# Fitting a nanobody to the loops of alkylmercury lyase

How do you grip a surface where oily side chains sit among charged groups and exposed backbone? This site on an Actinomycetota alkylmercury lyase, mostly loops with a helical edge, poses that problem: covering the nonpolar parts also takes water away from polar neighbors, which then need new partners.

Target sequence: MIEVLYFDGCPSHEVFMPRLRALLDAAGIEDPIHEQAVETDVDAQAHRFLGSPTLRIDGVDVDPTAAHPTDYGLQCRLYPTPDGVRGTPPDEWILAALQRRGAALTAD

Starting nanobody: QLQLVESGGGLVQAGGSLRLSCTASGSTDFVGWFRQGPGKEREFVAVINWSGGNRYYVDSVKGRFTISRDNAKNTLYLQMNSLKSEDTAVYYCAALDLYEDSWAYWGKGTRVTVSS

Modelled complex:
Amino acid sequence: MIEVLYFDGCPSHEVFMPRLRALLDAAGIEDPIHEQAVETDVDAQAHRFLGSPTLRIDGVDVDPTAAHPTDYGLQCRLYPTPDGVRGTPPDEWILAALQRRGAALTAD
Amino acid sequence: QLQLVESGGGLVQAGGSLRLSCTASGSTDFVGWFRQGPGKEREFVAVINWSGGNRYYVDSVKGRFTISRDNAKNTLYLQMNSLKSEDTAVYYCAALDLYEDSWAYWGKGTRVTVSS
């Protein structure tokens, strides 16, 4: 299951979605992207929402360090990368998560 | 065009403090500080969400540096305490272009020298 959590109006979410679709298409993955709007601070806490966008593949955040921060809220998310901090997950993290998924599941 | 102008650099003794300022000509979502030490590659230091309060720091400065903002003045600050010689660098204010997902806007830098 490919899930994107976001808050409405986040510029990072807006630019991320076409890039994510292109990565999935290039990897031959036709799975739909399930988008979930996070509308309140209470929902942000309940979903452990670090900020928009959040990408989870089979329930696991693509950021390998996502378990450490607890700054949940209706906010754009900060992604530390080798090139510095970004507003969206780097392609490398997404591709690594997809590869782990492929290794765990055989194509039907 | 977003323009960023740093100030506040100087010479300071180890253990001392400095506050850097960066004035922005417009709004953006993420602004931060990078630095480049002598003979080193430029490295990330700190970032703040301009409209929120989320902050992130490189591990080597956590507990010593504080990033903040004053939205009325379009100004970003970096309070640097307990300075060490390894903090010697040119410090750059930068802004993330969320549509390009890249640090596209840079100041000219301000030099910080920490003497032992």

Everything said here about structures and binding is computed, not measured. Each round changes the parent, the best design so far. Numbering is sequential along each chain, and CDR1 to CDR3 are the nanobody's binding loops.

## Round 1: N49→D

Problem: Can an acid replace an amide in CDR2?

Solution: The modelled interaction gets weaker, so the parent stays. Binder N49 only grazes target C76, yet the aspartate variant cannot be placed reliably. With shape preserved, charge is the likely cause.

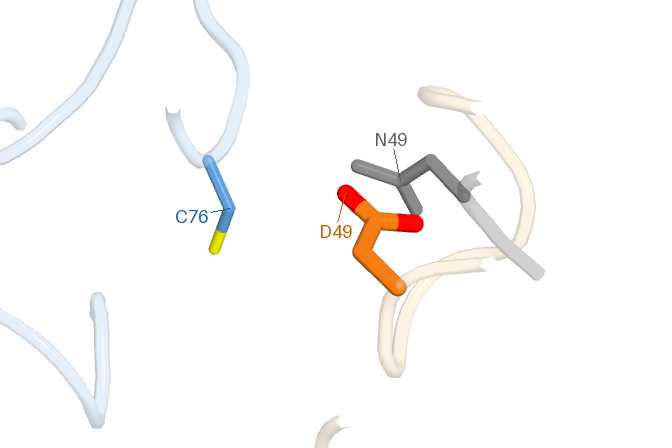
N49→D near target C76, with the old side chain gray, the new one orange and target residues blue. Throughout, dashed lines are the polar contacts of just the one model drawn; the text follows the consensus of the predictions, so the two can differ.

## Round 2: F30→T/N54→H

Problem: What about threonine in CDR1 with histidine in CDR2?

Solution: Computed binding goes down, and both are dropped. Binder F30 rests on target C76 and L78, while binder N54 skims those residues plus D71 and Q75. The variant's position is uncertain, and neither change can be blamed alone.

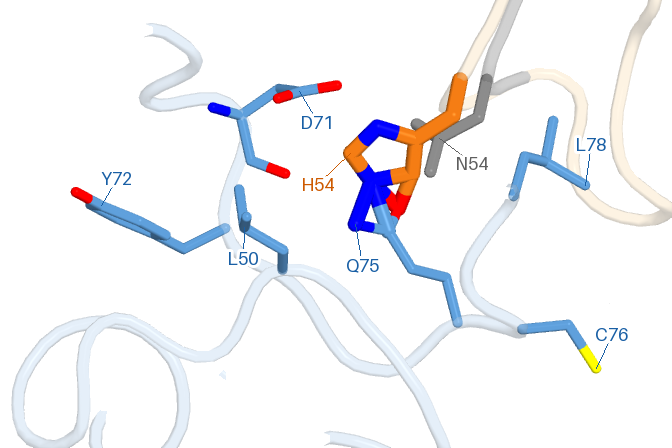
N54→H near target D71, Q75, C76 and L78.

## Round 3: V47→Y/L96→Q

Problem: How does a framework tyrosine combine with a CDR3 glutamine?

Solution: The modelled interface deteriorates sharply, and the pair is discarded. In the parent, V47 meets target L78 and V85, and binder L96 meets target R86. No dependable arrangement emerges afterward; added bulk, added polarity or both could be responsible.

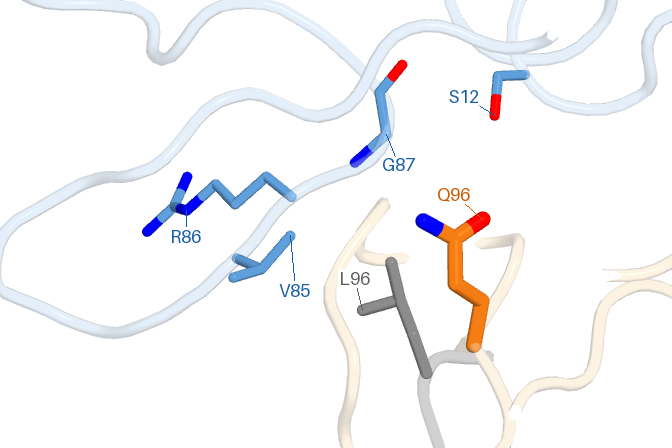
L96→Q beside target V85, R86 and G87.

## Round 4: V47→M

Problem: Does flexible methionine suit this framework position?

Solution: It is predicted to impair binding severely, so valine stays. The fit against target L78 and V85 gives way to an uncertain pose. Methionine is also nonpolar, which suggests that space is the constraint.

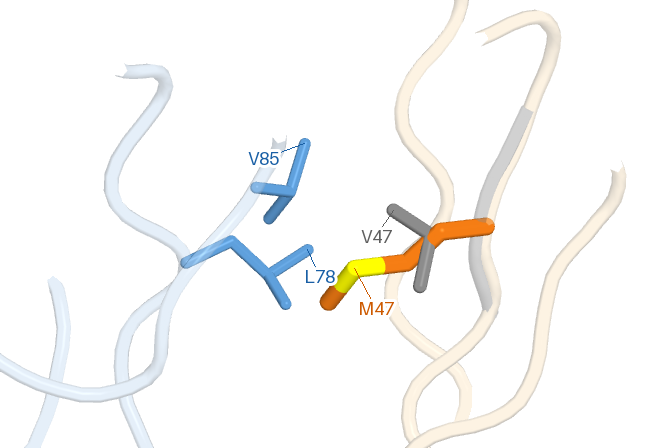
V47→M overlaid on the parent's pose, with target L78 and V85.

## Round 5: D29→N

Problem: What does removing a CDR1 charge do?

Solution: Computed binding is essentially unchanged, and the parent stands. Aspartate brushes target P11, whereas asparagine leans on target C76. Binder N54 also gains a hydrogen bond to target D71, without evident net benefit.

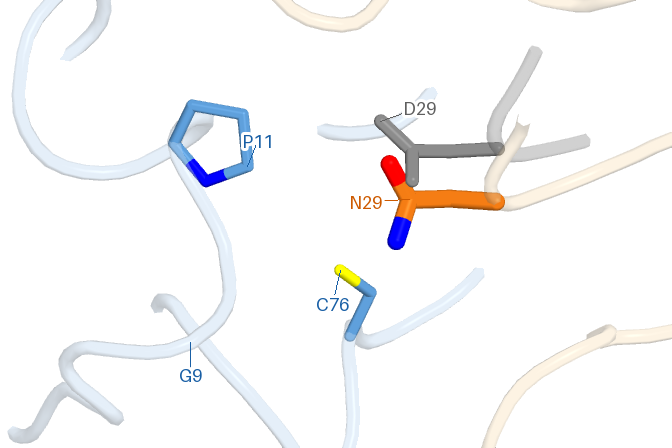
D29→N with target G9, P11 and C76.

## Round 6: F30→I/N54→S

Problem: How do isoleucine and serine fare in CDR1 and CDR2?

Solution: The modelled interface improves, making this the parent. Binder I30 keeps the packing against target C76 and L78. Binder S54 turns glancing contacts into a hydrogen bond with target D71 and packing against L78. Elsewhere, binder D29 settles on target C76 and binder N49 bonds to target Q75. Smaller side chains may let the loops sit closer, though the credit belongs to the pair.

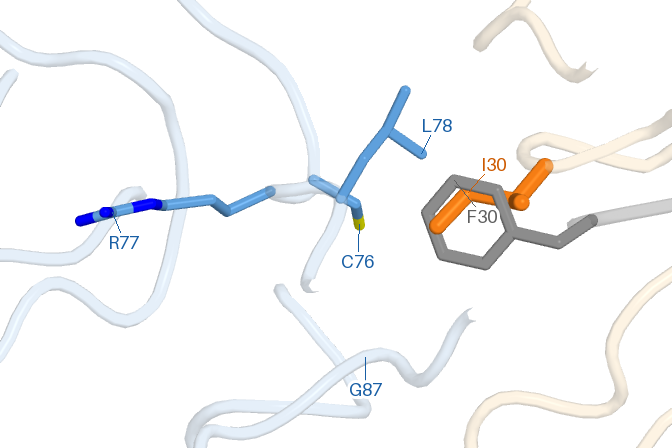
F30→I beside target C76 and L78.

## Round 7: L96→Q

Problem: What does the CDR3 glutamine do alone?

Solution: It is predicted to destabilize the complex greatly and is rejected. The variant has no trustworthy pose. Leucine lies against target R86, perhaps using the arginine's hydrocarbon stem, which an amide would suit less well.

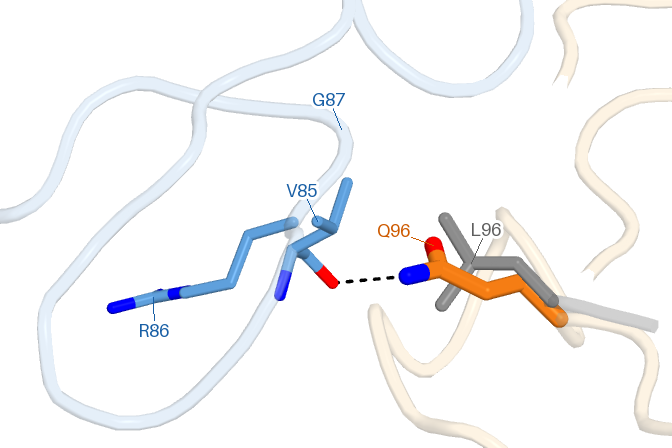
L96→Q near target V85, R86 and G87.

## Round 8: G53→I

Problem: What happens when a CDR2 glycine gains a branched side chain?

Solution: The modelled interaction gets much stronger, and the change is kept. Glycine hardly reaches target Q75, while isoleucine presses against target D71. Binder D101 adds packing on target G87 and T88 and a hydrogen bond to the latter's backbone, although binder L96 leaves target R86. Isoleucine may both fill space and stiffen the loop.

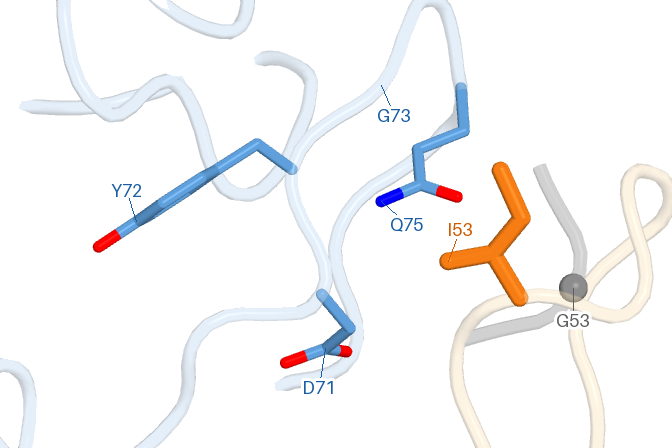
G53→I with target D71, Y72, G73 and Q75.

## Round 9: S54→N

Problem: How does the original asparagine fare in this reshaped loop?

Solution: Computed binding goes down steeply, so serine remains. Binder S54 now hydrogen-bonds to target D71 and Q75; asparagine keeps the Q75 bond and L78 packing but loses D71. Binder I30 and L98 also leave target C76, and binder D101 stops packing against target G87, though binder L96 regains target R86. Serine's short hydroxyl side chain seems to match the spacing better.

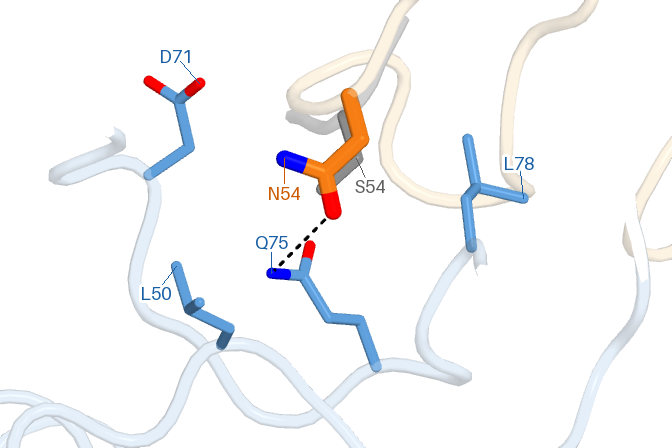
S54→N among target D71, Q75 and L78.

## Round 10: Y56→A/L98→H

Problem: What if a ring is removed beside CDR2 and another added in CDR3?

Solution: The pair is predicted to impair binding and is set aside. Alanine gives up tyrosine's contacts with target L78 and P80. Histidine preserves leucine's packing on target P11 and C76 and adds a hydrogen bond to target S12. Lost aromatic packing may outweigh that bond, but neither change is tested separately.

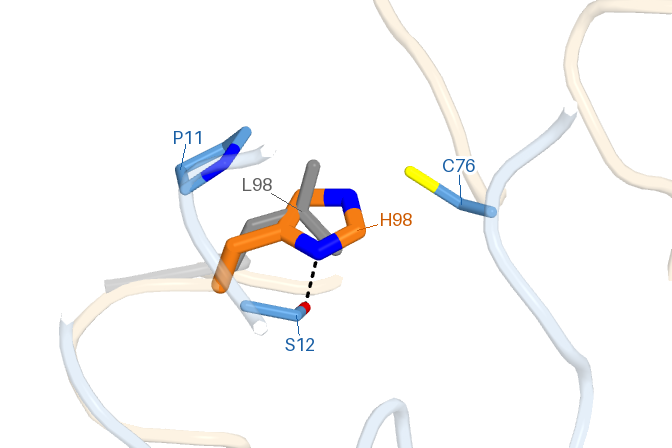
L98→H with target P11, S12 and C76.

## Round 11: E100→T

Problem: Does this CDR3 charge matter?

Solution: The modelled interaction holds about steady, and the parent is retained. Neither glutamate nor threonine keeps a lasting contact with the target.

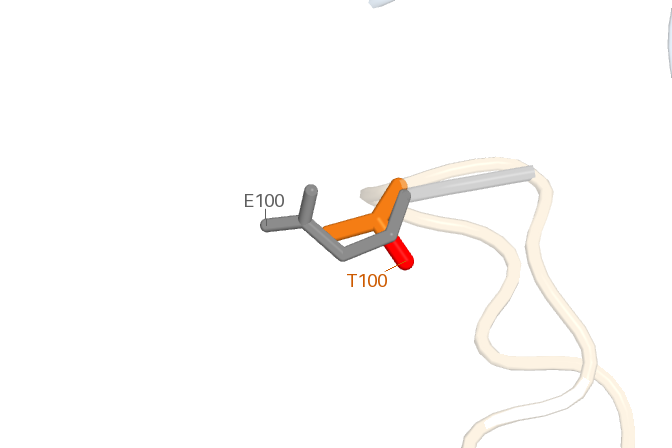
E100→T, with no target residue close enough to draw.

## Round 12: G52→E

Problem: What does glutamate do in place of CDR2's remaining glycine?

Solution: It is predicted to stabilize the complex and joins the parent. Neither residue touches the target consistently, so contacts do not explain the gain.

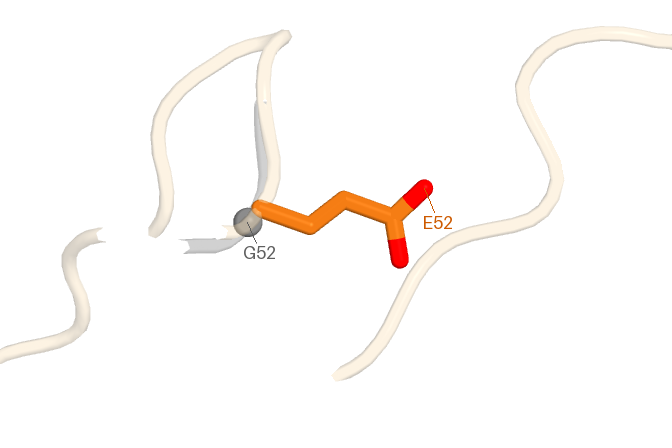
G52→E, with no target residue within drawing range.

## Round 13: S54→I/D101→L

Problem: Can nonpolar side chains replace polar ones in CDR2 and CDR3?

Solution: The modelled interaction gets far weaker, and neither is kept. Binder S54 hydrogen-bonds to target D71 and Q75, and binder D101 to target G87 and T88. Hydrocarbon side chains cannot make those bonds, plausibly explaining why no reliable complex emerges.

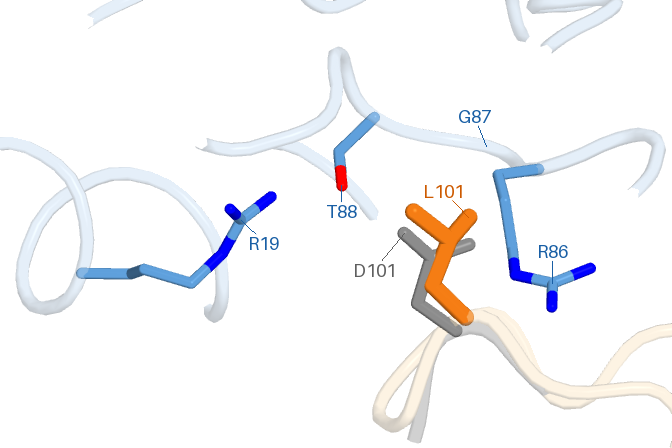
D101→L overlaid on the parent's pose, with target R19, R86, G87 and T88.

## Round 14: S51→H

Problem: How does histidine compare with this CDR2 serine?

Solution: The modelled interface deteriorates, so serine stays. Its hydrogen bond to target Q75 is exchanged for packing on target F7 and Q75, while binder I53 picks up target G73. The added packing apparently fails to repay the lost bond.

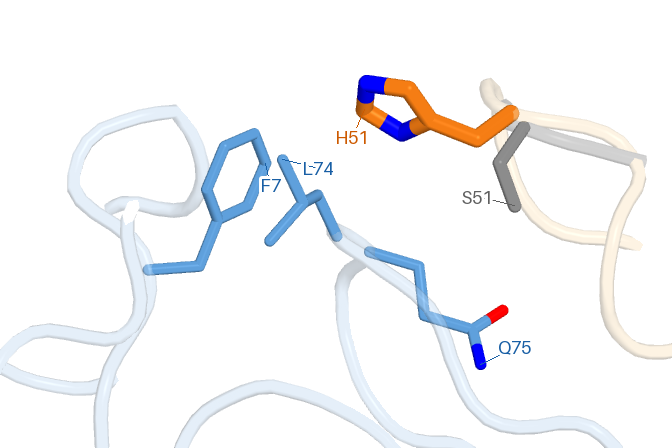
S51→H near target F7, L74 and Q75.

## Round 15: D29→W

Problem: What does a large aromatic group bring to CDR1?

Solution: Computed binding goes down, and the change is dropped. Tryptophan keeps aspartate's contact with target C76 and adds target P11. Binder N49 and L96 also gain packing on target Q75 and R86, respectively. These gains leave the decline unexplained.

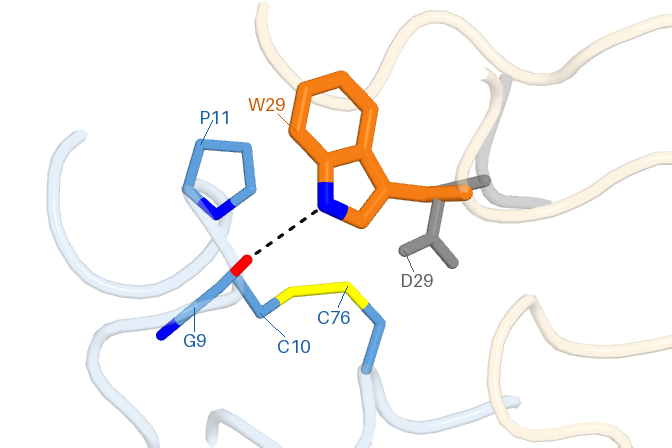
D29→W beside target P11 and C76.

## Round 16: I30→R/N49→H

Problem: Do larger polar side chains fit CDR1 and CDR2?

Solution: Together they are predicted to destabilize the complex severely, leaving the parent in place. Binder I30 covers target C76 and L78, and binder N49 hydrogen-bonds to target Q75 and the C76 backbone. The variant finds no convincing placement, possibly through crowding or buried charge.

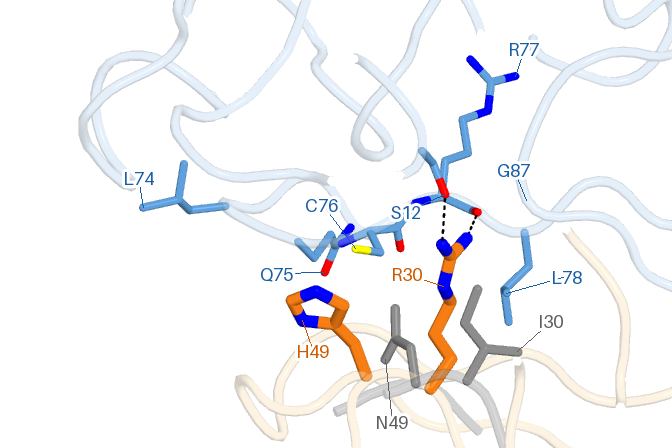
I30→R/N49→H around target Q75, C76, R77 and L78.

## Round 17: I53→G

Problem: With glutamate next door, can position 53 return to glycine?

Solution: Computed binding drops sharply, so isoleucine remains. It now rests against target D71 and Q75, and without it the pose becomes uncertain, supporting the reading from round 8.

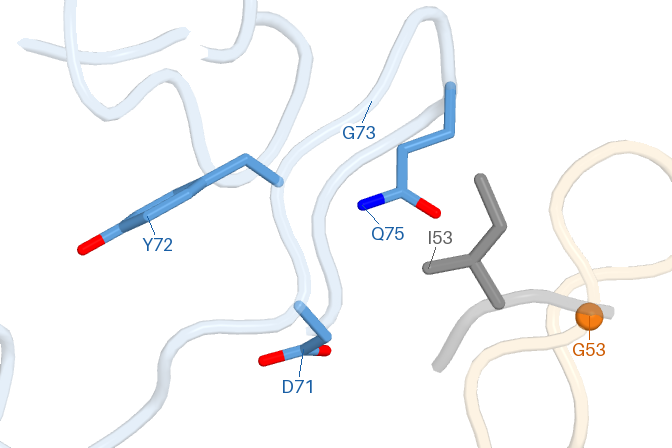
I53→G overlaid on the parent's pose, with target D71 and Q75.

## Round 18: I30→V

Problem: What does trimming one carbon from this CDR1 side chain do?

Solution: The modelled interaction gets weaker, and the parent stands. Isoleucine spans target C76 and L78, but valine retains only L78, suggesting that the extra reach matters.

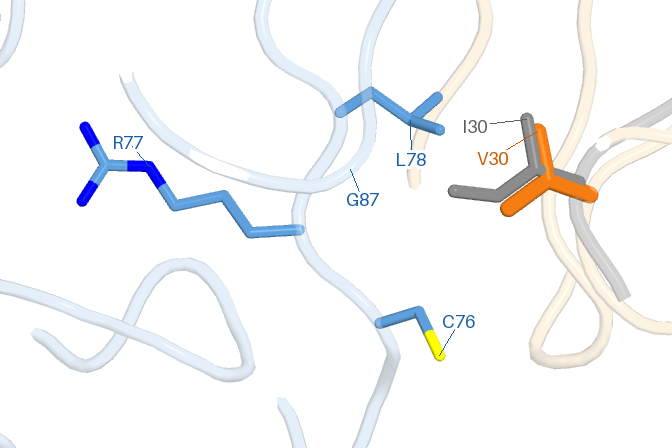
I30→V near target C76 and L78.

## Round 19: D101→Y

Problem: Can tyrosine take over from this CDR3 aspartate?

Solution: The modelled interface deteriorates greatly, so aspartate stays. Tyrosine still touches target T88 but loses the packing on R86 and G87 and the hydrogen bonds to G87 and T88. Instead it lies on target V15 and bonds to the V15 and F16 backbone. Binder L98 shifts from target C76 to S12, and binder W103 stops packing against target V85. The helix seems a poor substitute for the loop.

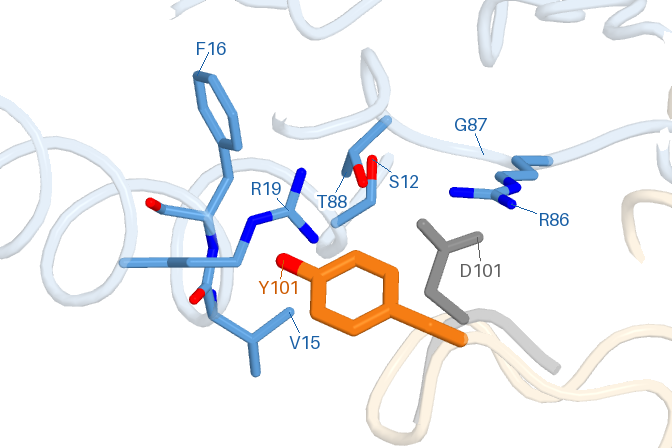
D101→Y with target V15, F16, G87 and T88.

## What this target wants

The best design carries F30→I/G52→E/G53→I/N54→S. It has a confidently modelled interface and is predicted to bind far better than the start.

Final sequence: QLQLVESGGGLVQAGGSLRLSCTASGSTDIVGWFRQGPGKEREFVAVINWSEISRYYVDSVKGRFTISRDNAKNTLYLQMNSLKSEDTAVYYCAALDLYEDSWAYWGKGTRVTVSS

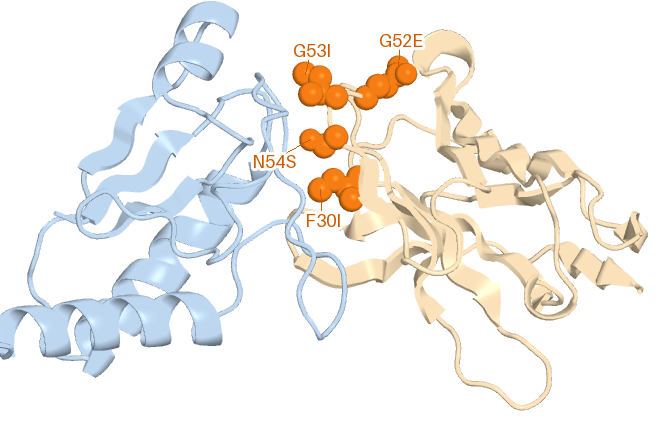
The final complex, with the target pale blue, the binder pale orange and changed side chains as orange spheres.

The predictions favor closely sized nonpolar groups over target C76, L78 and V85, supplied by binder I30 and V47. Around them, binder F44 and W103 meet target V85, binder Y56 meets target P80, and binder L98 and Y99 cover target P11.

At target D71 and Q75, they favor compact hydrogen-bonding partners, binder N49, S51 and S54, alongside the branched bulk of I53. At target G87 and T88, they favor the short carboxylate of binder D101. Binder E52 and L96 are also preferred, despite lacking steady contacts in the final model.

The models argue against enlarging binder positions 47, 51 or 54, shrinking I30 or I53, and trading short hydrogen-bonding groups for bulk. On this surface, additional contacts alone do not ensure stronger predicted binding.